The target is a bacterial DUF4242 domain-containing protein.

Target sequence: MFITIEHQIHDSAGFQQCAERVFPLPEALHVHQFLPAEDLSRAVCLYEAPSIDRLRDYLDPLLGQTSTQRYFPVAEAHAIGLPMQQLA

Starting minibinder sequence: SEAIGSVFFSLIIFYLRVVNAFRRNPELVREMHRALREFLRRFREAEDAGDREGQIEAMRRAEESFRRLLDRFGADGHRRELERIARRVRRLAS

In silico complex, binder last:
């Protein structure tokens, strides 16, 4: 399923450093878009995952000291610009 | 601090852009994952030791590894971005 993440970033340098623990993603998780604000105070991401819980359980422990994440499922039938889904 | 972190982040974004663009080439994706893991291992070791020059060297090696993979798989559309990152890495060293 496609999931949007809204990041509210209160420690932008720390958020960037978290990438060394976040990546590479587990096989079941994929990030397709990363849309940061110019000042990196916020970012919007598009992920693909089996569920929101699987994605949150991975990301919140790794990002939570530098940002607050909000997750919502994408309405695929109404979405424009979604990437080709990974098979299986 | 910010300069190292910014260039590091640009390398991660570059890695993601390539693996997303070439999702249907499992050999390239596997080699990019391998290069990323080696980069993170070296960068983390240098960071833990307080070794700024080692962090920069890890980024230089990652850029070189990614460049070799782009050449090997004919991914010319990403060379310009990687060259911009390489210049930023060199500026950190000066």
């Amino acid at each position: 399923m496609f999931i949007t993440i809204e990041h509210q970033i209160h420690d932008s340098a720390g958020f960037q450093q978290c990438a060394e623990r976040v990546f590479p993603l587990p096989e079941a998780l994929h990030v397709h878009q990363f849309l940061p604000a110019e000042d990196l105070s916020r970012a919007v991401c598009l992920y693909e995952a089996p569920s929101i819980d699987r994605l949150r359980d991975y990301l919140d422990p790794l990002l939570g000291q530098t940002s607050t994440q909000r997750y919502f499922p994408v309405a695929e039938a109404h979405a424009i610009g979604l990437p080709m889904q990974q098979l299986a | 601090s910010e300069a190292i972190g910014s260039v590091f982040f640009s390398l991660i974004i570059f890695y993601l852009r390539v693996v997303n663009a070439f999702r249907r080439n499992p050999e390239l994706v596997r080699e990019m994952h391998r290069a990323l893991r080696e980069f993170l291992r070296r960068f983390r070791e240098a960071e833990d030791a307080g070794d700024r020059e080692g962090q920069i060297e890890a980024m230089r090696r990652a850029e070189e590894s990614f460049r070799r993979l782009l050449d090997r798989f004919g991914a010319d559309g990403h060379r310009r971005e990687l060259e911009r990152i390489a210049r930023r890495v060199r500026r950190l060293a000066s």

Every effect reported rests on a model's assessment of the interface, so structures and outcomes alike are computed, not measured.

Is predicted binding gained or reduced with the binder swap R44H?

Result: Reduced. R44, on the binder's second helix, hydrogen bonds to the backbone of target E20. With histidine there, the model cannot place the binder reliably, perhaps because the shorter side chain does not reach that backbone. The starting design is kept.

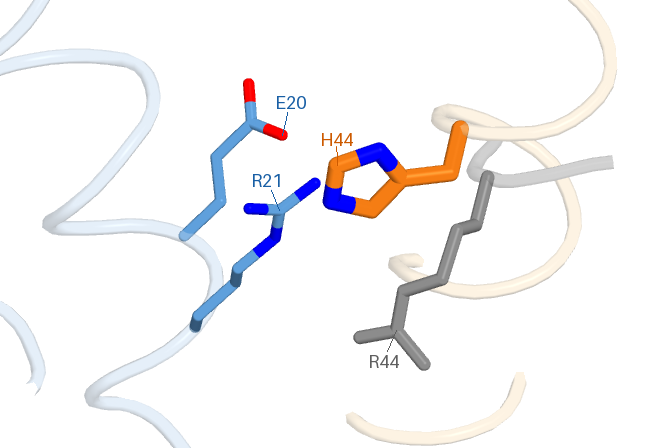
R44H beside target E20 and R21, with the old side chain in gray, the new one in orange and the target's residues in blue. Only one of the repeated predictions is pictured each time, with dashes for its possible hydrogen bonds; a bond that most other predictions lack is treated as absent in the text.

Suppose I13V were present. Would predicted binding be poorer?

Result: No, about as good as before. I13, on the binder's first helix, rests against target F34, and valine keeps that contact despite being one carbon smaller. With no clear gain, the swap is not carried forward.

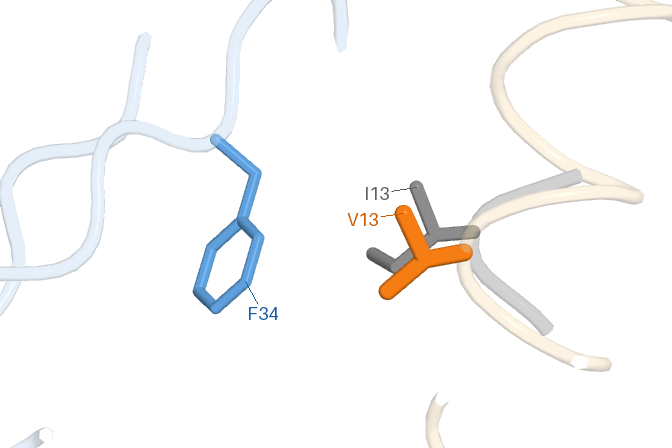
I13V beside target F34.

Plainly put, does L40M/E47S help or harm modelled binding?

Result: It harms. On the second helix, binder L40 lies against target E20, while binder E47 holds a negative charge near that same glutamate. Serine should relieve the repulsion, yet the mutant has no dependable predicted position. The longer methionine may fit badly, but the two effects cannot be separated, and neither swap is kept.

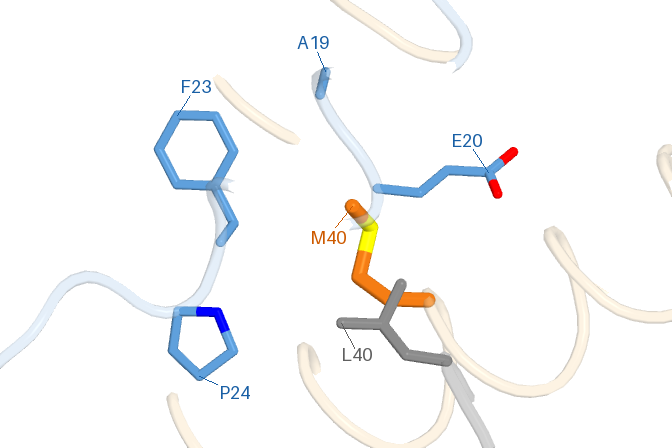
L40M among target A19, E20, F23 and P24.

Could you say whether N20M/R24D is a favourable change for predicted binding?

Result: It is unfavourable. Binder N20, on the first helix, hydrogen bonds to the backbone of target V31, in a strand, while binder R24, in the following loop, has no lasting contact. The mutant's placement is uncertain. Methionine's lack of an amide to make that bond is a plausible cause, though the charge reversal may contribute. Both swaps are dropped.

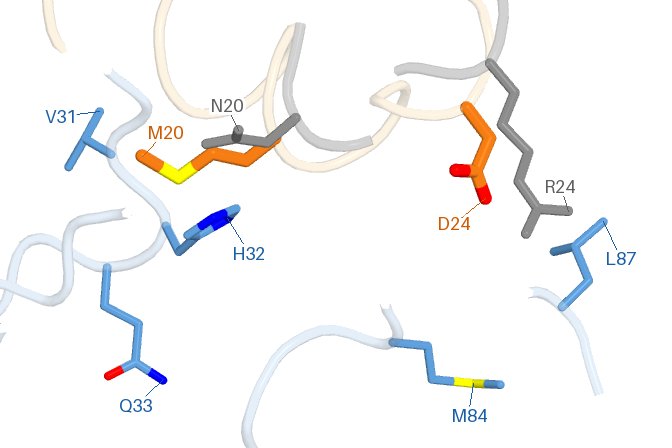
N20M/R24D near target V31, H32, Q33, M84 and L87.

Is computed binding gained or reduced with N20T/R23E?

Result: Reduced. The binder's loop residue R23 forms a salt bridge with target E48, hydrogen bonds to the backbone of target M84 and leans on target Q86. Glutamate would put like charges together, and threonine may be too short to replace the asparagine's bond to target V31. Either could explain why the model settles on no clear arrangement. The starting design remains the best design so far.

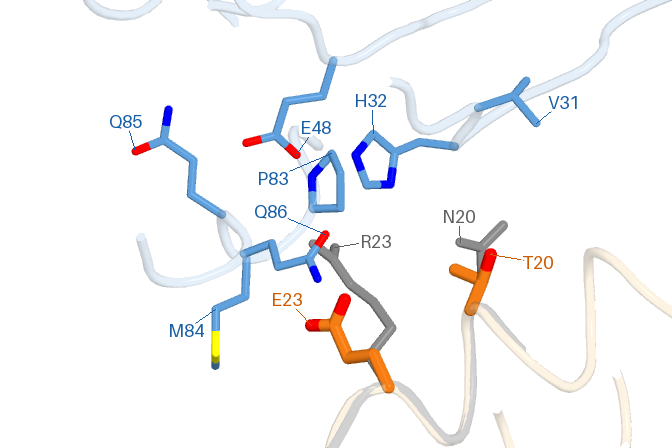
N20T/R23E laid onto the earlier design's pose, near target V31, H32, E48, M84 and Q86.

Suppose E47R were present. Would the design be a poorer binder in the prediction?

Result: No, a far better one. On the binder's second helix, a glutamate close to target E20 gives way to an arginine that forms a salt bridge with it. Turning repulsion into attraction probably accounts for the large gain. This mutant becomes the best design so far.

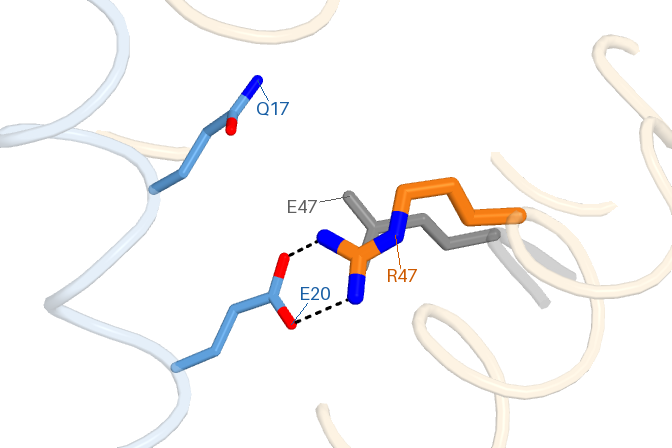
E47R beside target Q17 and E20.

Does F8S/R24L help or harm predicted binding?

Result: It helps. F8, on the binder's first helix, presses against target E20, whereas serine only grazes it. In the loop, binder R24 brushes target L87, and leucine finds no steady partner. Elsewhere, binder I12 gains contact with target E20, and binder L16 loses contact with target V31. Removing a bulky ring may ease the fit around the glutamate, although this pair alone cannot show that. Both swaps are carried forward.

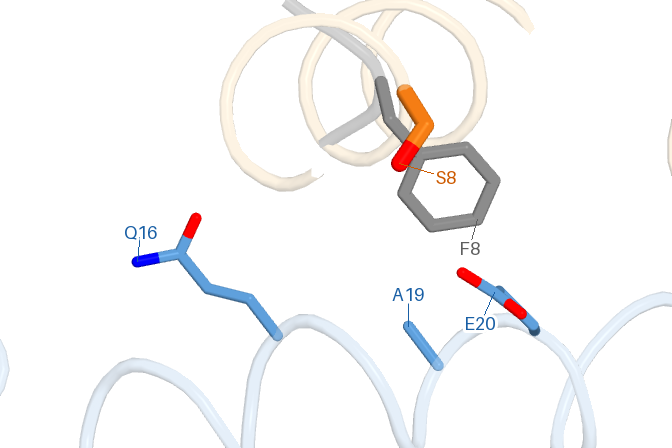
F8S near target Q16, A19 and E20.

Is H33N expected to be favourable for binding the target?

Result: Yes, favourable. H33, on the binder's second helix, makes only glancing contact with target P24, while asparagine settles against that loop proline. The smaller side chain appears to fit the space better. H33N joins the best design so far.

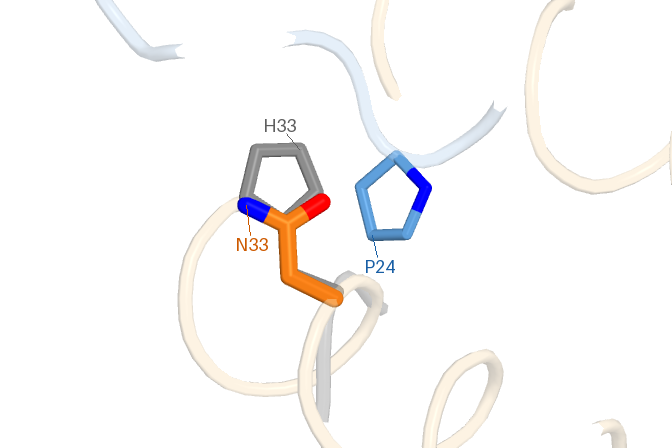
H33N beside target P24.

Is modelled binding gained or reduced with L36W/R37L?

Result: Greatly reduced. On the second helix, binder L36 nestles against target F23 and P24, and tryptophan trades this packing for a hydrogen bond to the backbone of target F23. Binder position 37 touches target P24 as either arginine or leucine. Binder N33, however, loses that proline, and binder N20 loses its backbone hydrogen bond, made at this stage with target H32. The large ring may push the interface out of register. Neither swap is kept.

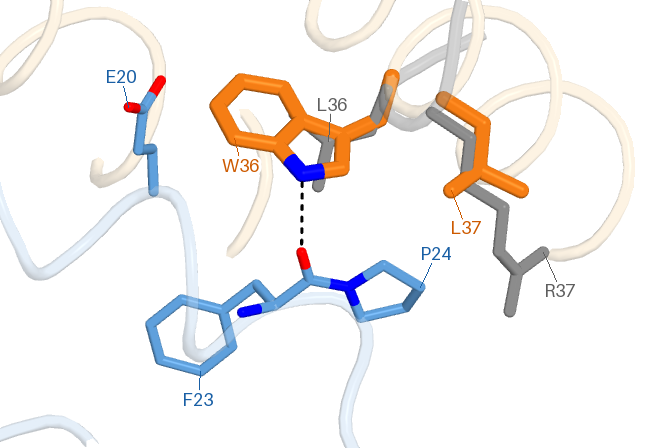
L36W/R37L near target E20, F23 and P24.

Suppose L24R restored the binder's original loop residue. Would predicted binding suffer?

Result: No, it stays about the same. Arginine lies against target L87, where leucine has no persistent contact, but the added contact brings no clear benefit. This suggests that position 24 contributes little to the gain from F8S/R24L. The binder keeps L24.

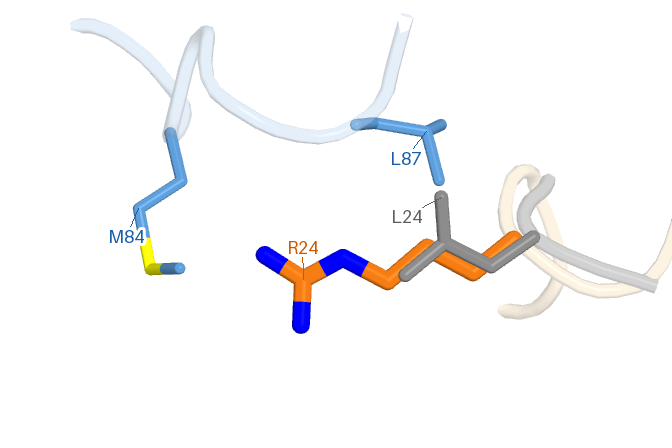
L24R near target M84 and L87.

Does the reverse swap S8F help or harm computed binding?

Result: It harms. Phenylalanine again covers target E20, which serine only skims, and binder I12 and F43 both lose their contacts with that glutamate. The ring seems to make its own contact at its neighbours' expense. This single swap supports the small residue at binder position 8, and serine stays.

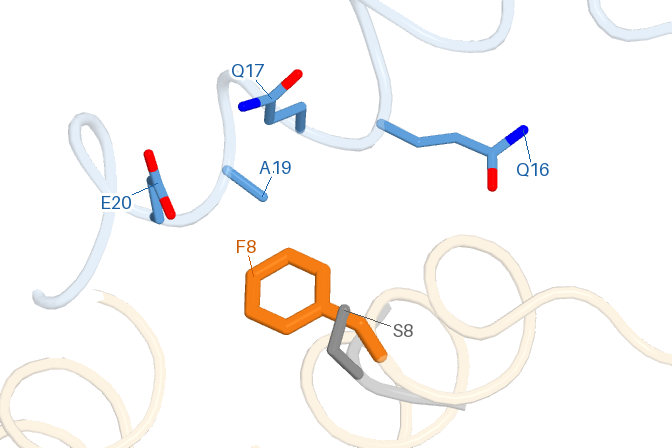
S8F near target Q16, Q17, A19 and E20.

Would you call F9T/N20W a favourable change for predicted binding?

Result: No, strongly unfavourable. On the first helix, binder F9 spans target Q16, A19 and F34, and binder N20 hydrogen bonds to the backbone of target H32. Threonine offers much less nonpolar surface, and tryptophan puts a large ring in place of a small amide. The model finds no convincing complex, and either swap could be responsible. Both are discarded.

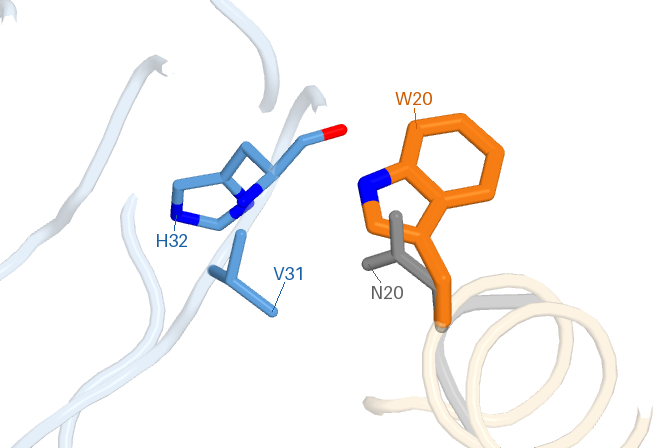
N20W beside target V31 and H32.

Is predicted binding gained or reduced with S6R/I12V?

Result: Reduced. Position 6, on the binder's first helix, scarcely reaches target Q16 as either serine or arginine. Binder I12 sits among target A19, E20 and F23, but valine retains only the phenylalanine. That lost packing is the likelier cause, though it is not tested alone. The best design so far is unchanged.

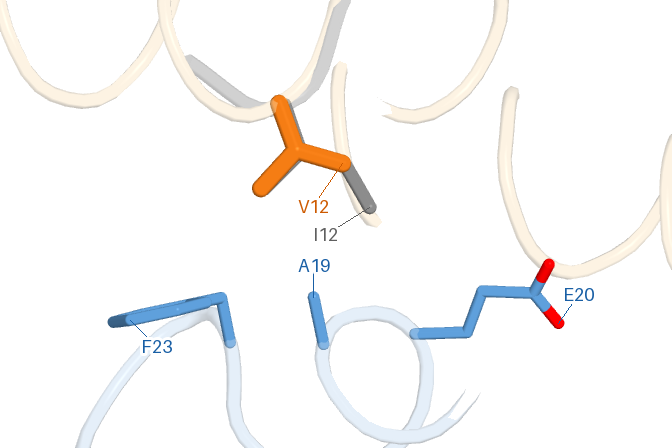
I12V among target A19, E20 and F23.

Suppose R37P/L40A were present. Would modelled binding be poorer?

Result: No, better. Both positions on the binder's second helix keep their partners: proline meets target P24 as arginine does, and alanine meets target E20 as leucine does. The only new interaction brings binder R44 near the like-charged target R21, so the contacts do not explain the gain. Smaller side chains might let the helix sit closer. The swaps are carried forward together.

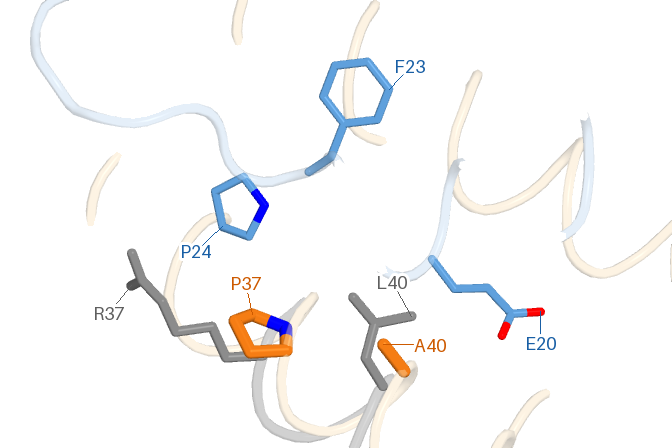
R37P/L40A near target E20, F23 and P24.

In plain terms, does N33F/A40Y help or harm predicted binding?

Result: It harms, by a wide margin. Binder N33 and A40 fit against target P24 and E20 respectively. With aromatic rings at both positions, the binder can no longer be placed with confidence. Crowding along the second helix is a reasonable inference, though neither ring can be blamed alone. The mutant is set aside.

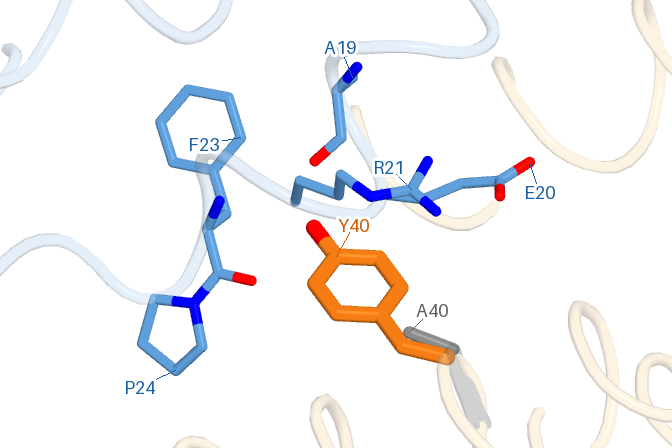
A40Y laid onto the earlier design's pose, near target A19, E20, R21, F23 and P24.

Could you say whether N33R/R79E is favourable for computed binding?

Result: It is very unfavourable. Binder N33 rests on target P24, whereas R79, on the binder's fourth helix, has no regular contact with the target. The predicted arrangement becomes unreliable. A long, charged arginine may suit the space beside the proline poorly, but an indirect effect of R79E cannot be excluded. Neither swap is kept.

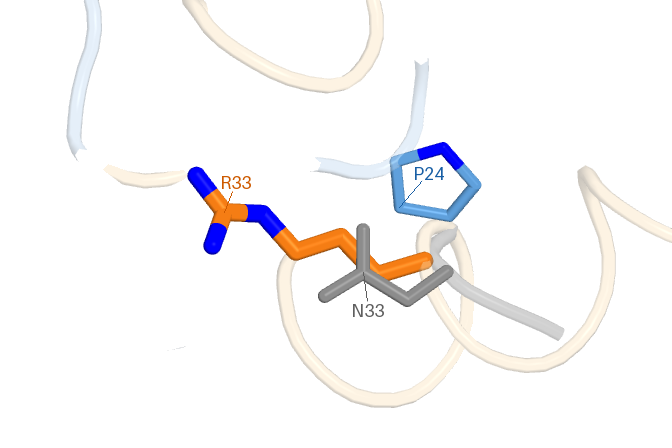
N33R laid onto the earlier design's pose, beside target P24.

Is expected binding gained or reduced with L36F/P37Y?

Result: Sharply reduced. Phenylalanine at binder position 36 keeps leucine's contacts with target F23 and P24, while tyrosine at 37 only grazes target P24, against which proline sits snugly. So modest a change in contacts hardly explains so large a loss, but it again suggests limited room opposite this target loop. The binder keeps L36 and P37.

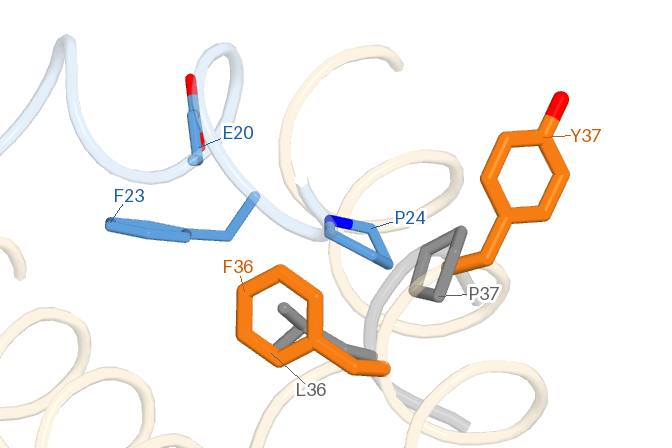
L36F/P37Y near target E20, F23 and P24.

Suppose I12L were present. Would the design become a poorer predicted binder?

Result: Yes, a poorer one. Leucine preserves the contacts with target A19 and F23 but loses target E20, which valine also fails to reach. Since leucine and isoleucine are the same size, branching seems to matter here as well as length. The binder keeps I12.

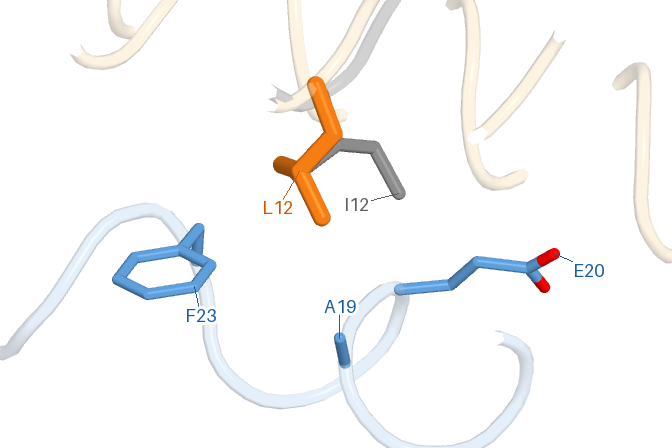
I12L among target A19, E20 and F23.

Does Y15V/L16F help or harm modelled binding?

Result: It harms greatly. On the first helix, binder Y15 contacts target P24 and binder L16 contacts target F23. Valine loses the proline, and the new phenylalanine lies against target V31 and H32 instead. Binder L24 picks up target L87, while binder F43 lets go of target E20. A weaker hold on the target's F23 and P24 loop probably outweighs the new contacts. Both swaps are dropped.

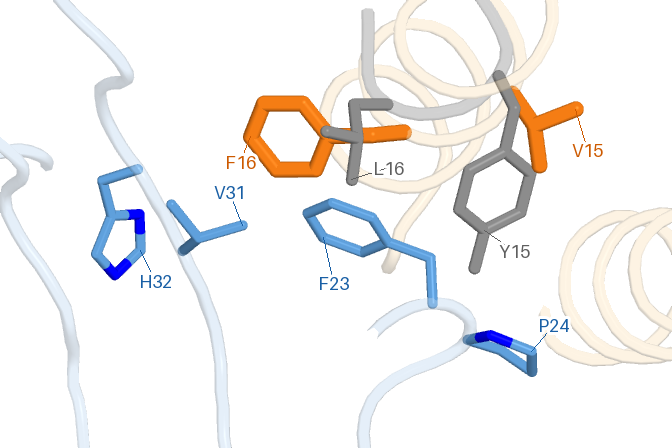
Y15V/L16F near target F23, P24, V31 and H32.

The best design overall carries F8S/R24L/H33N/R37P/L40A/E47R. Its interface is modelled with confidence, and it is predicted to bind far better than the starting design.

Final sequence: SEAIGSVSFSLIIFYLRVVNAFRLNPELVREMNRALPEFARRFREARDAGDREGQIEAMRRAEESFRRLLDRFGADGHRRELERIARRVRRLAS

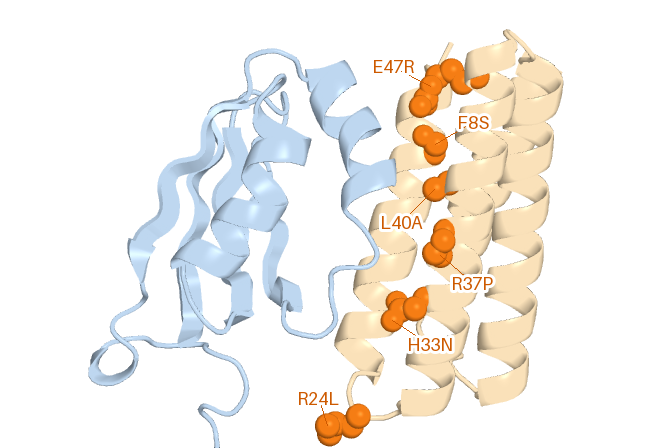
The whole final complex, with the target in pale blue, the binder in pale orange and the side chains that differ from the start as orange spheres.

The predictions favour a binder that meets target E20 with a positive charge and leaves room around it. Arginine at binder position 47 supplies the salt bridge and the clearest single gain. Serine is preferred to phenylalanine at binder position 8, apparently because it lets binder I12 and F43 reach the same glutamate.

Along the binder's first helix, the favoured surface is largely hydrophobic: F9 and I13 against target F34, I12 and L16 against target F23, and Y15 against target P24. Binder position 12 prefers isoleucine, whereas 13 also accepts valine. Binder N20 adds a hydrogen bond to the backbone of the target's strand, and every mutant replacing it fares worse, though always alongside another swap.

Along the binder's second helix, the predictions favour compact side chains: N33, L36 and P37 around target P24, and A40 against target E20, with P37 and A40 supported only as a pair. Binder loop position 24 takes leucine or arginine about equally well. The predictions argue against a negative charge facing target E20 and against histidine in place of binder R44. On the evidence of paired swaps, they also discourage reversing the charge of binder R23, shrinking binder F9 or Y15, and putting large aromatic rings at binder positions 33, 36, 37 or 40.